# Reading the interface of a minibinder against a Flavobacteriaceae protein

## The starting design

The target is a C2H2-type domain-containing protein from Flavobacteriaceae, possibly just one domain of it, and the binder is a 92-residue minibinder.

Target sequence: MKKFICSILGHHYIVTKNVTKHIKEYSCVHCSREVTTDVNGNLSLLTPENKEINSTLEDLYNKRRETHQVA

Starting binder: SRELLYEVNIPRPTSEAMLVMRDMKDMFDEAKRDGDPYDVEIEPHSSGSVTVYVYRRLDAKPKPKKGAKRYTESDVARMVRALMRAAGLANQ

In silico complex, binder last:
């Protein structure tokens, strides 16, 4: 049902995670397809490999930001 | 003076690898302003390949300020591994 909507209207992405300054993750509100930022401003499929890479980047990106919040 | 820790040659950088390189450079440049001893340099070549260098500055002062977390050697290794995975090099 929800995938049918995407085949007609296209995917409707919302941001699910701000990984770093440059990288975000998105999920389609209808079918839950996950995508992430491409270097050209496009979106590409969020693979399990890519999720692990993004998770590492997020952890390190936030490490210093958490220090600022704790103060 | 600087000690070379990692040299990653990426013959054909993917879109993902280019994003990781950009974020890596930005994050380490921010940390450097807070006293972290690591330098990241990105050298593009005319062939289209890119080499990423990670150095440790030997004259950097340890513990410049409390309150700002420094990247550890483990964090640097994790970031380099993420770059290699993004570039398709992790299992070589």
């Amino acid at each position: 049902m929800k995938k049918f909507i995407c085949s007609i209207l296209g995917h409707h992405y919302i941001v699910t995670k701000n990984v770093t300054k440059h990288i975000k993750e998105y999920s389609c509100v209808h079918c839950s397809r996950e995508v992430t930022t491409d270097v050209n401003g496009n979106l590409s499929l969020l693979t399990p490999e890519n999720k692990e890479i993004n998770s590492t980047l997020e952890d390190l990106y936030n490490k210093r930001r958490e220090t600022h919040q704790v103060a | 003076s600087r000690e070379l820790l990692y040299e990653v040659n990426i013959p054909r950088p993917t879109s993902e690898a280019m994003l990781v390189m950009r974020d890596m450079k930005d994050m380490f440049d921010e940390a450097k302003r807070d006293g972290d001893p690591y330098d990241v340099e990105i050298e593009p070549h005319s062939s289209g390949s890119v080499t990423v260098y990670v150095y440790r500055r030997l004259d950097a002062k340890p513990k410049p300020k409390k309150g700002a977390k420094r990247y550890t050697e483990s964090d640097v290794a994790r970031m380099v591994r993420a770059l290699m995975r993004a570039a398709g090099l992790a299992n070589q």

All structures and effects described here come from a structural model, so they are plausible predictions that no experiment has checked.

The binder's first helix runs from target strand residues D38 and V39, past the loop bearing target T20 and H22, to target L57 and Y61. Its second helix lies along the target's helical stretch from E49 to K63, while binder loops meet target K63 and R64.

Each round mutates the template, meaning the best design up to that point, and is compared with it. Mutations always refer to the binder.

## The two helices and the loop before the second

Round 1. R22 rests against target H22, D75 touches target L60 and pairs with K63, and R78 forms a salt bridge with target D59. What do R22H, D75Y and R78T do together?

Result: They are predicted to diminish binding greatly. The variant cannot be placed reliably on the target, so its contacts are unknown and no single mutation can be blamed.

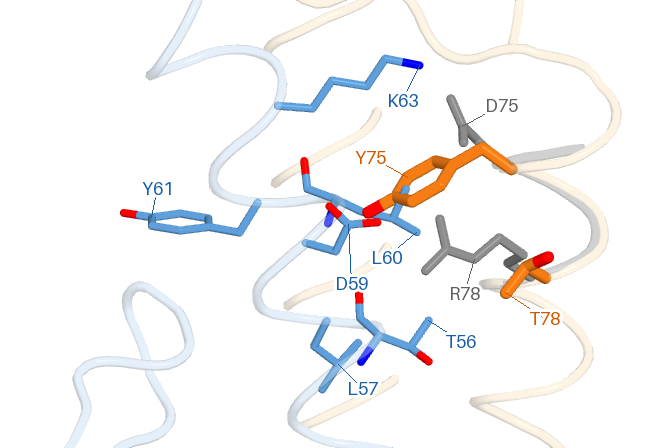
R78T and D75Y are overlaid on the starting pose near target D59, L60 and K63, with old side chains gray, new ones orange and target residues blue. Each close-up shows one of several predicted models, with close polar atoms joined by dashes; the discussion ignores those that don't recur across predictions.

Round 2. E16 hydrogen-bonds to target N50, A68 grazes target R64 and T67, and R70 grazes target K63 and R64. How do E16A, A68V and R70L fare?

Result: The set is expected to enhance affinity and becomes the template. A16 has no lasting contact, and V68 and L70 remain peripheral, so new contacts do not explain the gain. Removing a positive charge near target K63 and R64 might contribute.

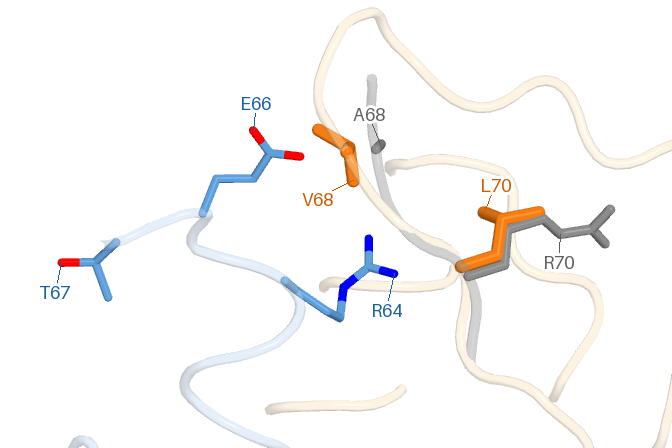
A68V and R70L are shown with target R64, E66 and T67.

## The first helix and its partners

Round 3. D23 hydrogen-bonds to target T20 and lies against T20 and H22. What is the effect of D23S?

Result: Predicted affinity is about the same, and the template stays. Serine gives up the contact with target H22 but keeps the bond to T20, suggesting that this position needs no negative charge.

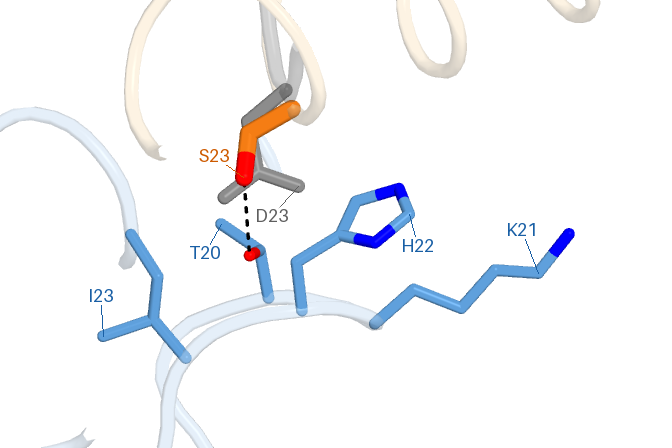
D23S is shown with target T20, H22 and I23.

Round 4. M27 sits against target Y61. What follows from M27R?

Result: This single mutation is predicted to weaken binding sharply. Arginine bonds to the backbone of target L57 but loses Y61, while binder S15 loses its bond to target D38 and binder D23 leaves target T20. A charged group probably fits poorly on this hydrophobic patch and unsettles the helix's fit.

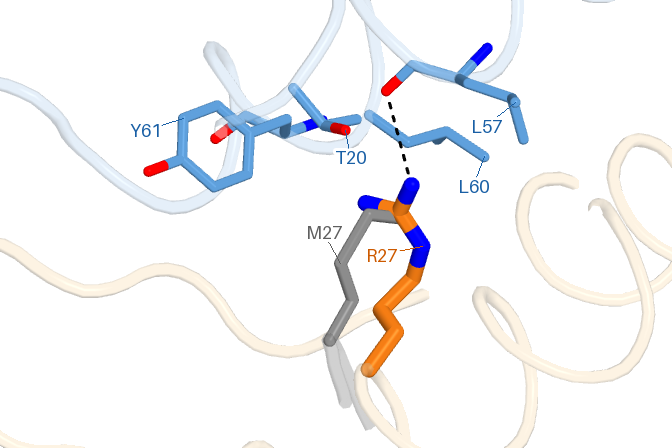
M27R is shown with target L57, L60 and Y61.

Round 5. V20 touches target L57, R22 touches target H22, and R78 pairs with target D59. How does the design respond to V20M, R22Q and R78S?

Result: Predicted affinity is much lower. M20 still reaches target L57, but Q22 only brushes target V39 and S78 only brushes T56. The larger methionine or the lost H22 contact could matter, though neither is tested alone.

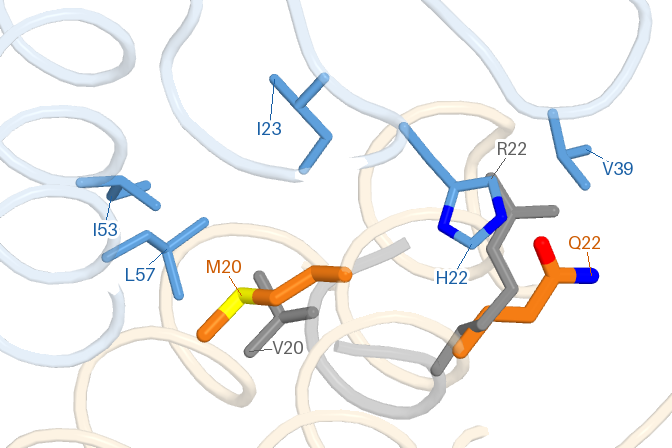
V20M and R22Q are shown with target H22, V39 and L57.

Round 6. S15 hydrogen-bonds to target D38 and touches V39, G67 has no regular partner, and L70 skims target K63 and R64. What comes of S15P, G67F and L70Y?

Result: The predicted effect is negative. P15 keeps only a faint contact with target V39, and both aromatic rings stay at the fringe. Proline cannot donate a hydrogen bond to target D38, which may account for some of the loss.

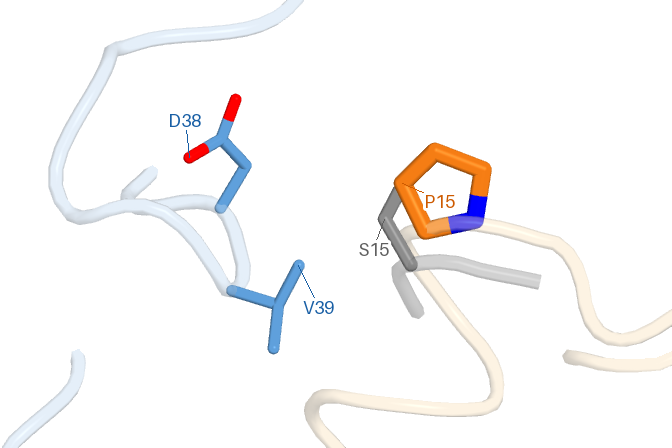
S15P is shown with target D38 and V39.

Round 7. R22 leans on target H22, and D26 hydrogen-bonds to the same histidine. What happens with R22G and D26I?

Result: The pair is expected to reduce affinity. G22 makes no lasting contact and I26 hardly reaches the histidine, although binder D23 gains a bond to it. Thinner coverage of target H22, or glycine's tendency to loosen a helix, could be responsible.

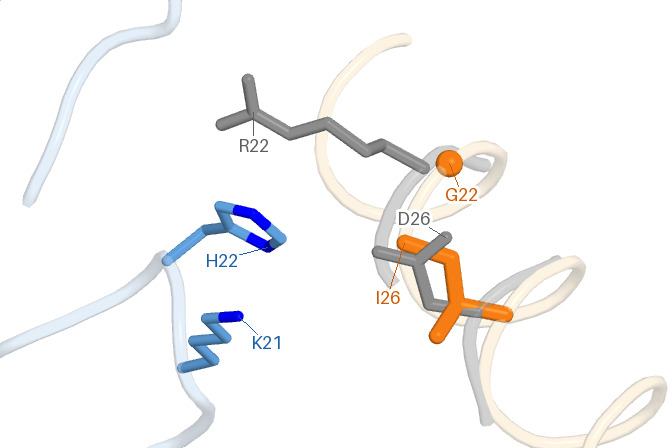
D26I and R22G are shown with target K21 and H22.

## Position 23 and the residues facing target L60 to R64

Round 8. D23 contacts target T20 and H22, and V68 lies at the edge of target R64. How do D23N and V68R compare with the template?

Result: Predicted binding is essentially unchanged, so neither is kept. N23 preserves the bond to target T20 and adds contact with I23, while R68 puts a like charge near target R64. The effects may be small or may cancel.

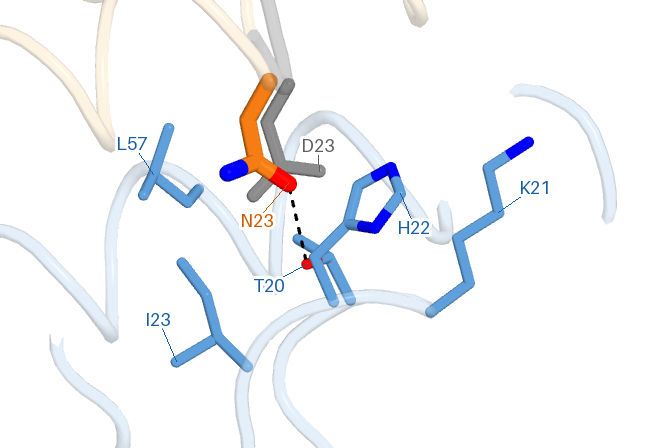
D23N is shown with target T20, H22 and I23.

Round 9. D23 bonds to target T20. Y71 bonds to the backbone of target L60 and lies across L60, K63 and R64, while D75 touches target L60 and pairs with K63. What do D23G, Y71L and D75A do?

Result: The predicted effect is strongly negative, and no dependable binding arrangement emerges. None of the new side chains can hydrogen-bond, so several polar anchors presumably vanish at once.

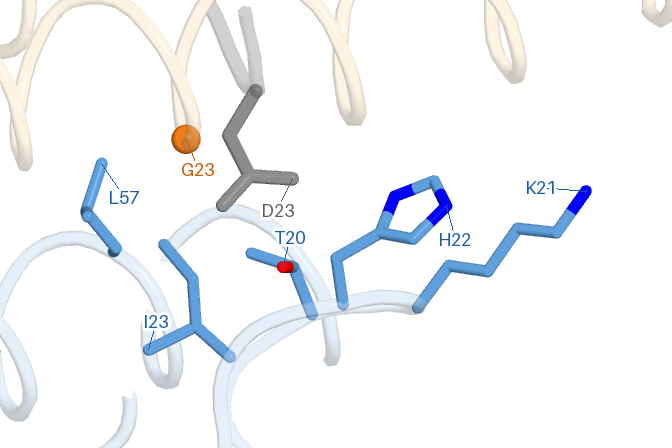
D23G is shown with target T20, H22 and I23.

Round 10. D23 bonds to target T20, while D75 and R78 pair with target K63 and D59, respectively. What about D23N, D75F and R78T?

Result: These are expected to reduce affinity severely, and the binder's placement is uncertain. D23N was tolerated in round 8, so suspicion falls on the second helix, where an aromatic at 75 and threonine at 78 also appeared in round 1.

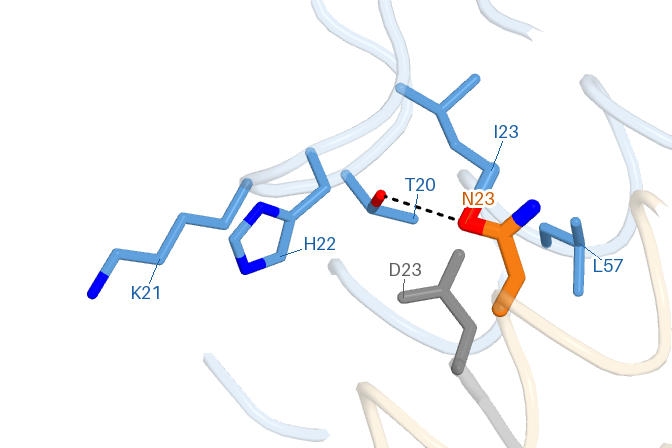
D23N is shown with target T20, H22 and L57.

Round 11. D23 contacts target T20 and H22, and D36 forms a salt bridge with target R64. What happens when D23E and D36E lengthen both acids?

Result: The pair is predicted to boost binding and is carried into the template. E23 hydrogen-bonds to both target T20 and H22 and touches I23, while E36 keeps the salt bridge. Binder M27 also gains contact with target L57. Extra reach may help, but the credit cannot be divided.

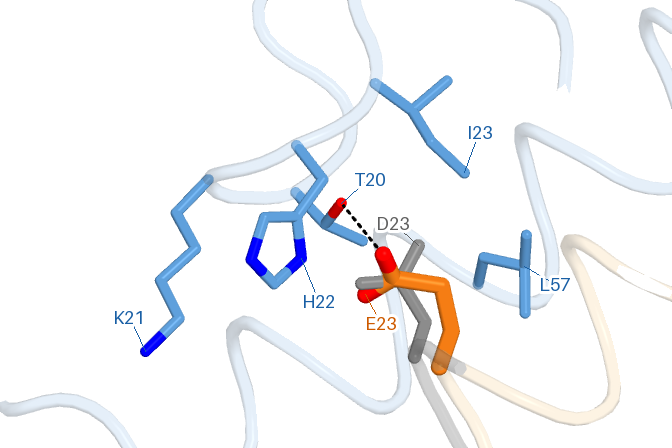
D23E is shown with target T20, H22 and I23.

## Side chains along the target's helical stretch and beyond

Round 12. V68 now rests on target R64, and R78 pairs with target D59. What is the outcome of V68A and R78D?

Result: Predicted affinity holds roughly level, and the template is retained. A68 merely grazes target R64, and D78 grazes T56. The salt bridge to D59 appears dispensable, which cautions against blaming its loss for earlier setbacks.

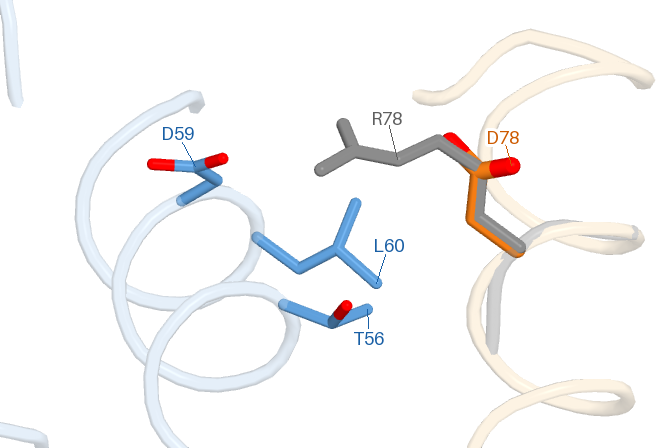
R78D is shown with target T56, D59 and L60.

Round 13. E23 bonds to target T20 and H22, K66 skims target E66, and V68 touches target R64. How do E23D, K66E and V68E fare?

Result: The predicted effect is about neutral, and the set is not adopted. D23 keeps the bond to target T20, and binder D26 picks up one to H22. The new loop glutamates make little or no contact. Glutamate at 23 therefore seems optional in this setting.

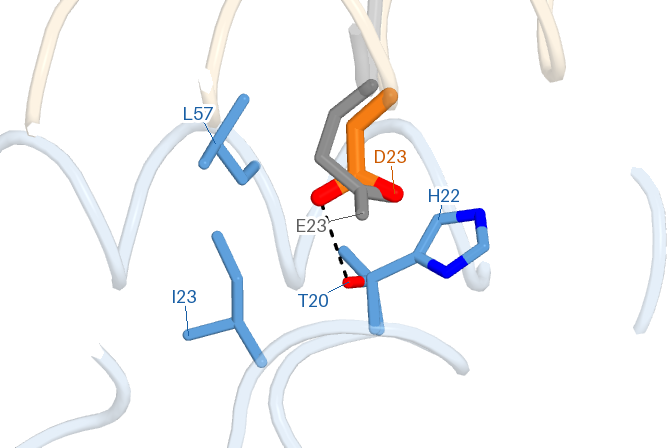
E23D is shown with target T20, H22 and I23.

Round 14. E30 forms salt bridges with target R64 and R65, and Y71 spans target L60, K63 and R64. What do E30D and Y71N bring?

Result: Together they are predicted to weaken binding. Both shorter side chains only brush target R64, which also loses contact with binder A31 and V68. They probably lack the reach to enclose this arginine.

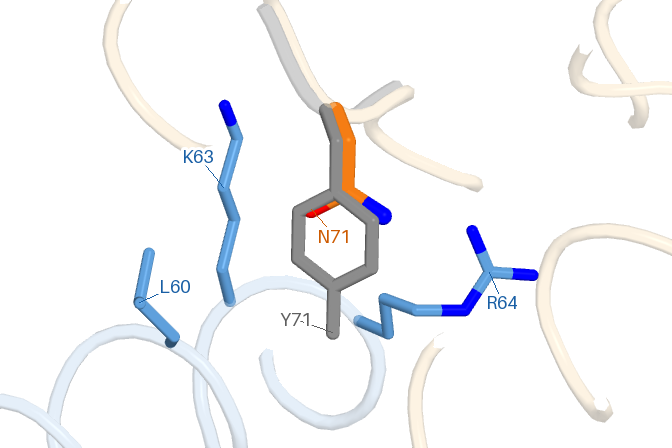
Y71N is shown with target L60, K63 and R64.

Round 15. M27 covers target L57, L60 and Y61, E36 pairs with target R64, and G67 skirts target R65 to T67. What follows from M27V, E36D and G67H?

Result: Predicted affinity is lower. V27 reaches only target Y61, D36 keeps the salt bridge, and H67 scarcely meets target T67. Reduced hydrophobic coverage is a plausible cause, though it is not isolated.

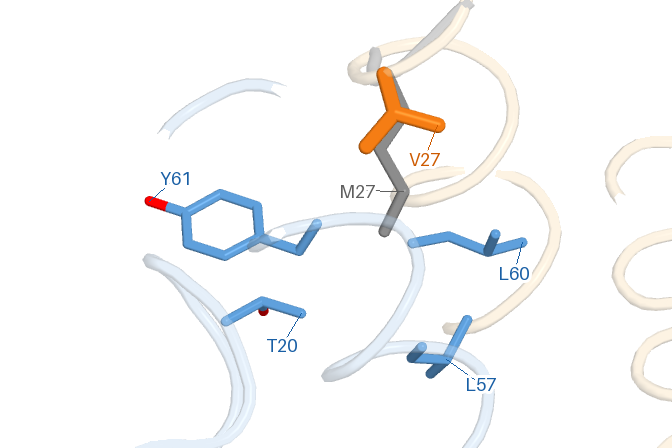
M27V is shown with target L57, L60 and Y61.

Round 16. A16 has no consistent partner on the target. What does A16K do?

Result: It is predicted to strengthen binding and joins the template. Lysine lies along target N50 and I53 and hydrogen-bonds to N54. Its long chain likely supplies packing that alanine cannot, with a polar tip suited to the asparagine.

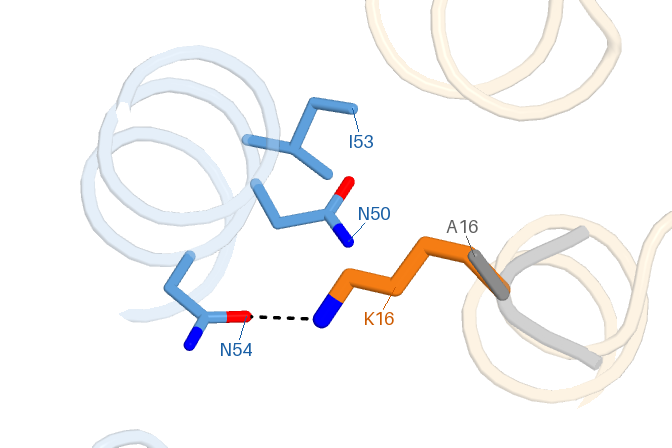
A16K is shown with target N50, I53 and N54.

Round 17. Y71 spans target L60, K63 and R64, R78 pairs with target D59, and A82 touches target T56. How do Y71W, R78Q and A82E fare?

Result: A large drop in affinity is predicted. W71 keeps the backbone bond to target L60 but no longer packs against it, and binder M27 loses target L57 and L60. Q78 touches target T56, and E82 touches I53 and T56. Added bulk may pry the surfaces apart.

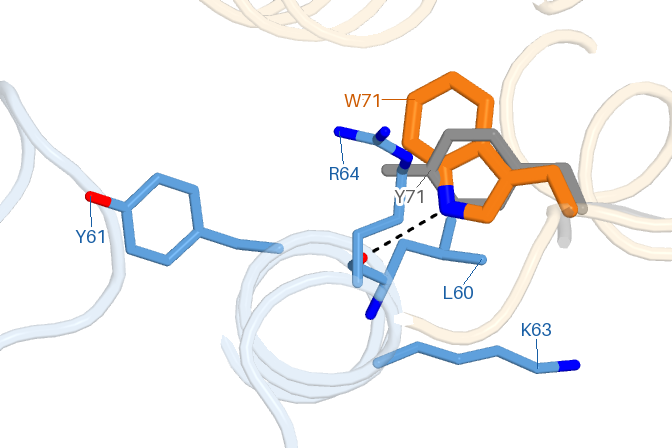
Y71W is shown with target L60, K63 and R64.

## The complete interface

The best design is the template from round 16, carrying E16K, D23E, D36E, A68V and R70L relative to the start. Its predicted affinity is much higher, and its interface is modelled with confidence.

Final binder: SRELLYEVNIPRPTSKAMLVMREMKDMFDEAKRDGEPYDVEIEPHSSGSVTVYVYRRLDAKPKPKKGVKLYTESDVARMVRALMRAAGLANQ

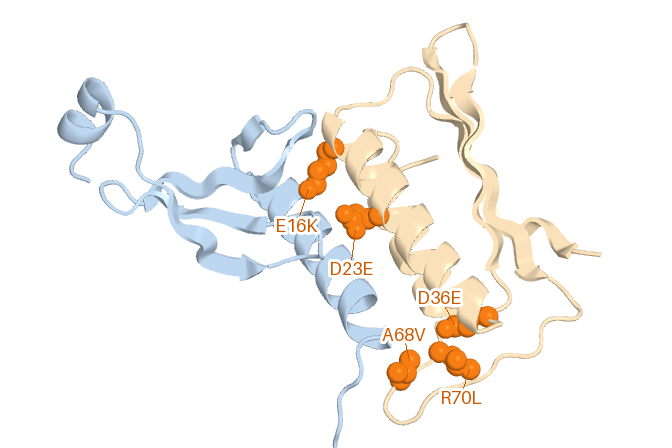
The whole complex shows the target in pale blue, the binder in pale orange and side chains that differ from the start as orange spheres.

The predictions favor hydrophobic cover for target L57, L60 and Y61, supplied by binder V20, M27 and M79. The clearest evidence, from single mutations, supports methionine over arginine at 27 and lysine over alanine at 16, facing target N50, I53 and N54.

On the polar side, they favor serine at 15 for target D38, a hydrogen-bonding side chain at 23 for target T20, and acids at 30, 34 and 36 for target R64 and R65. Y71 and D75 hold target L60 and K63. Binder positions 68 and 78 appear more forgiving.

Above all, the predictions argue against arginine at 27. They also discourage replacing S15, R22, Y71 or D75, since every variant that did so has lower predicted affinity, although each carried other mutations too.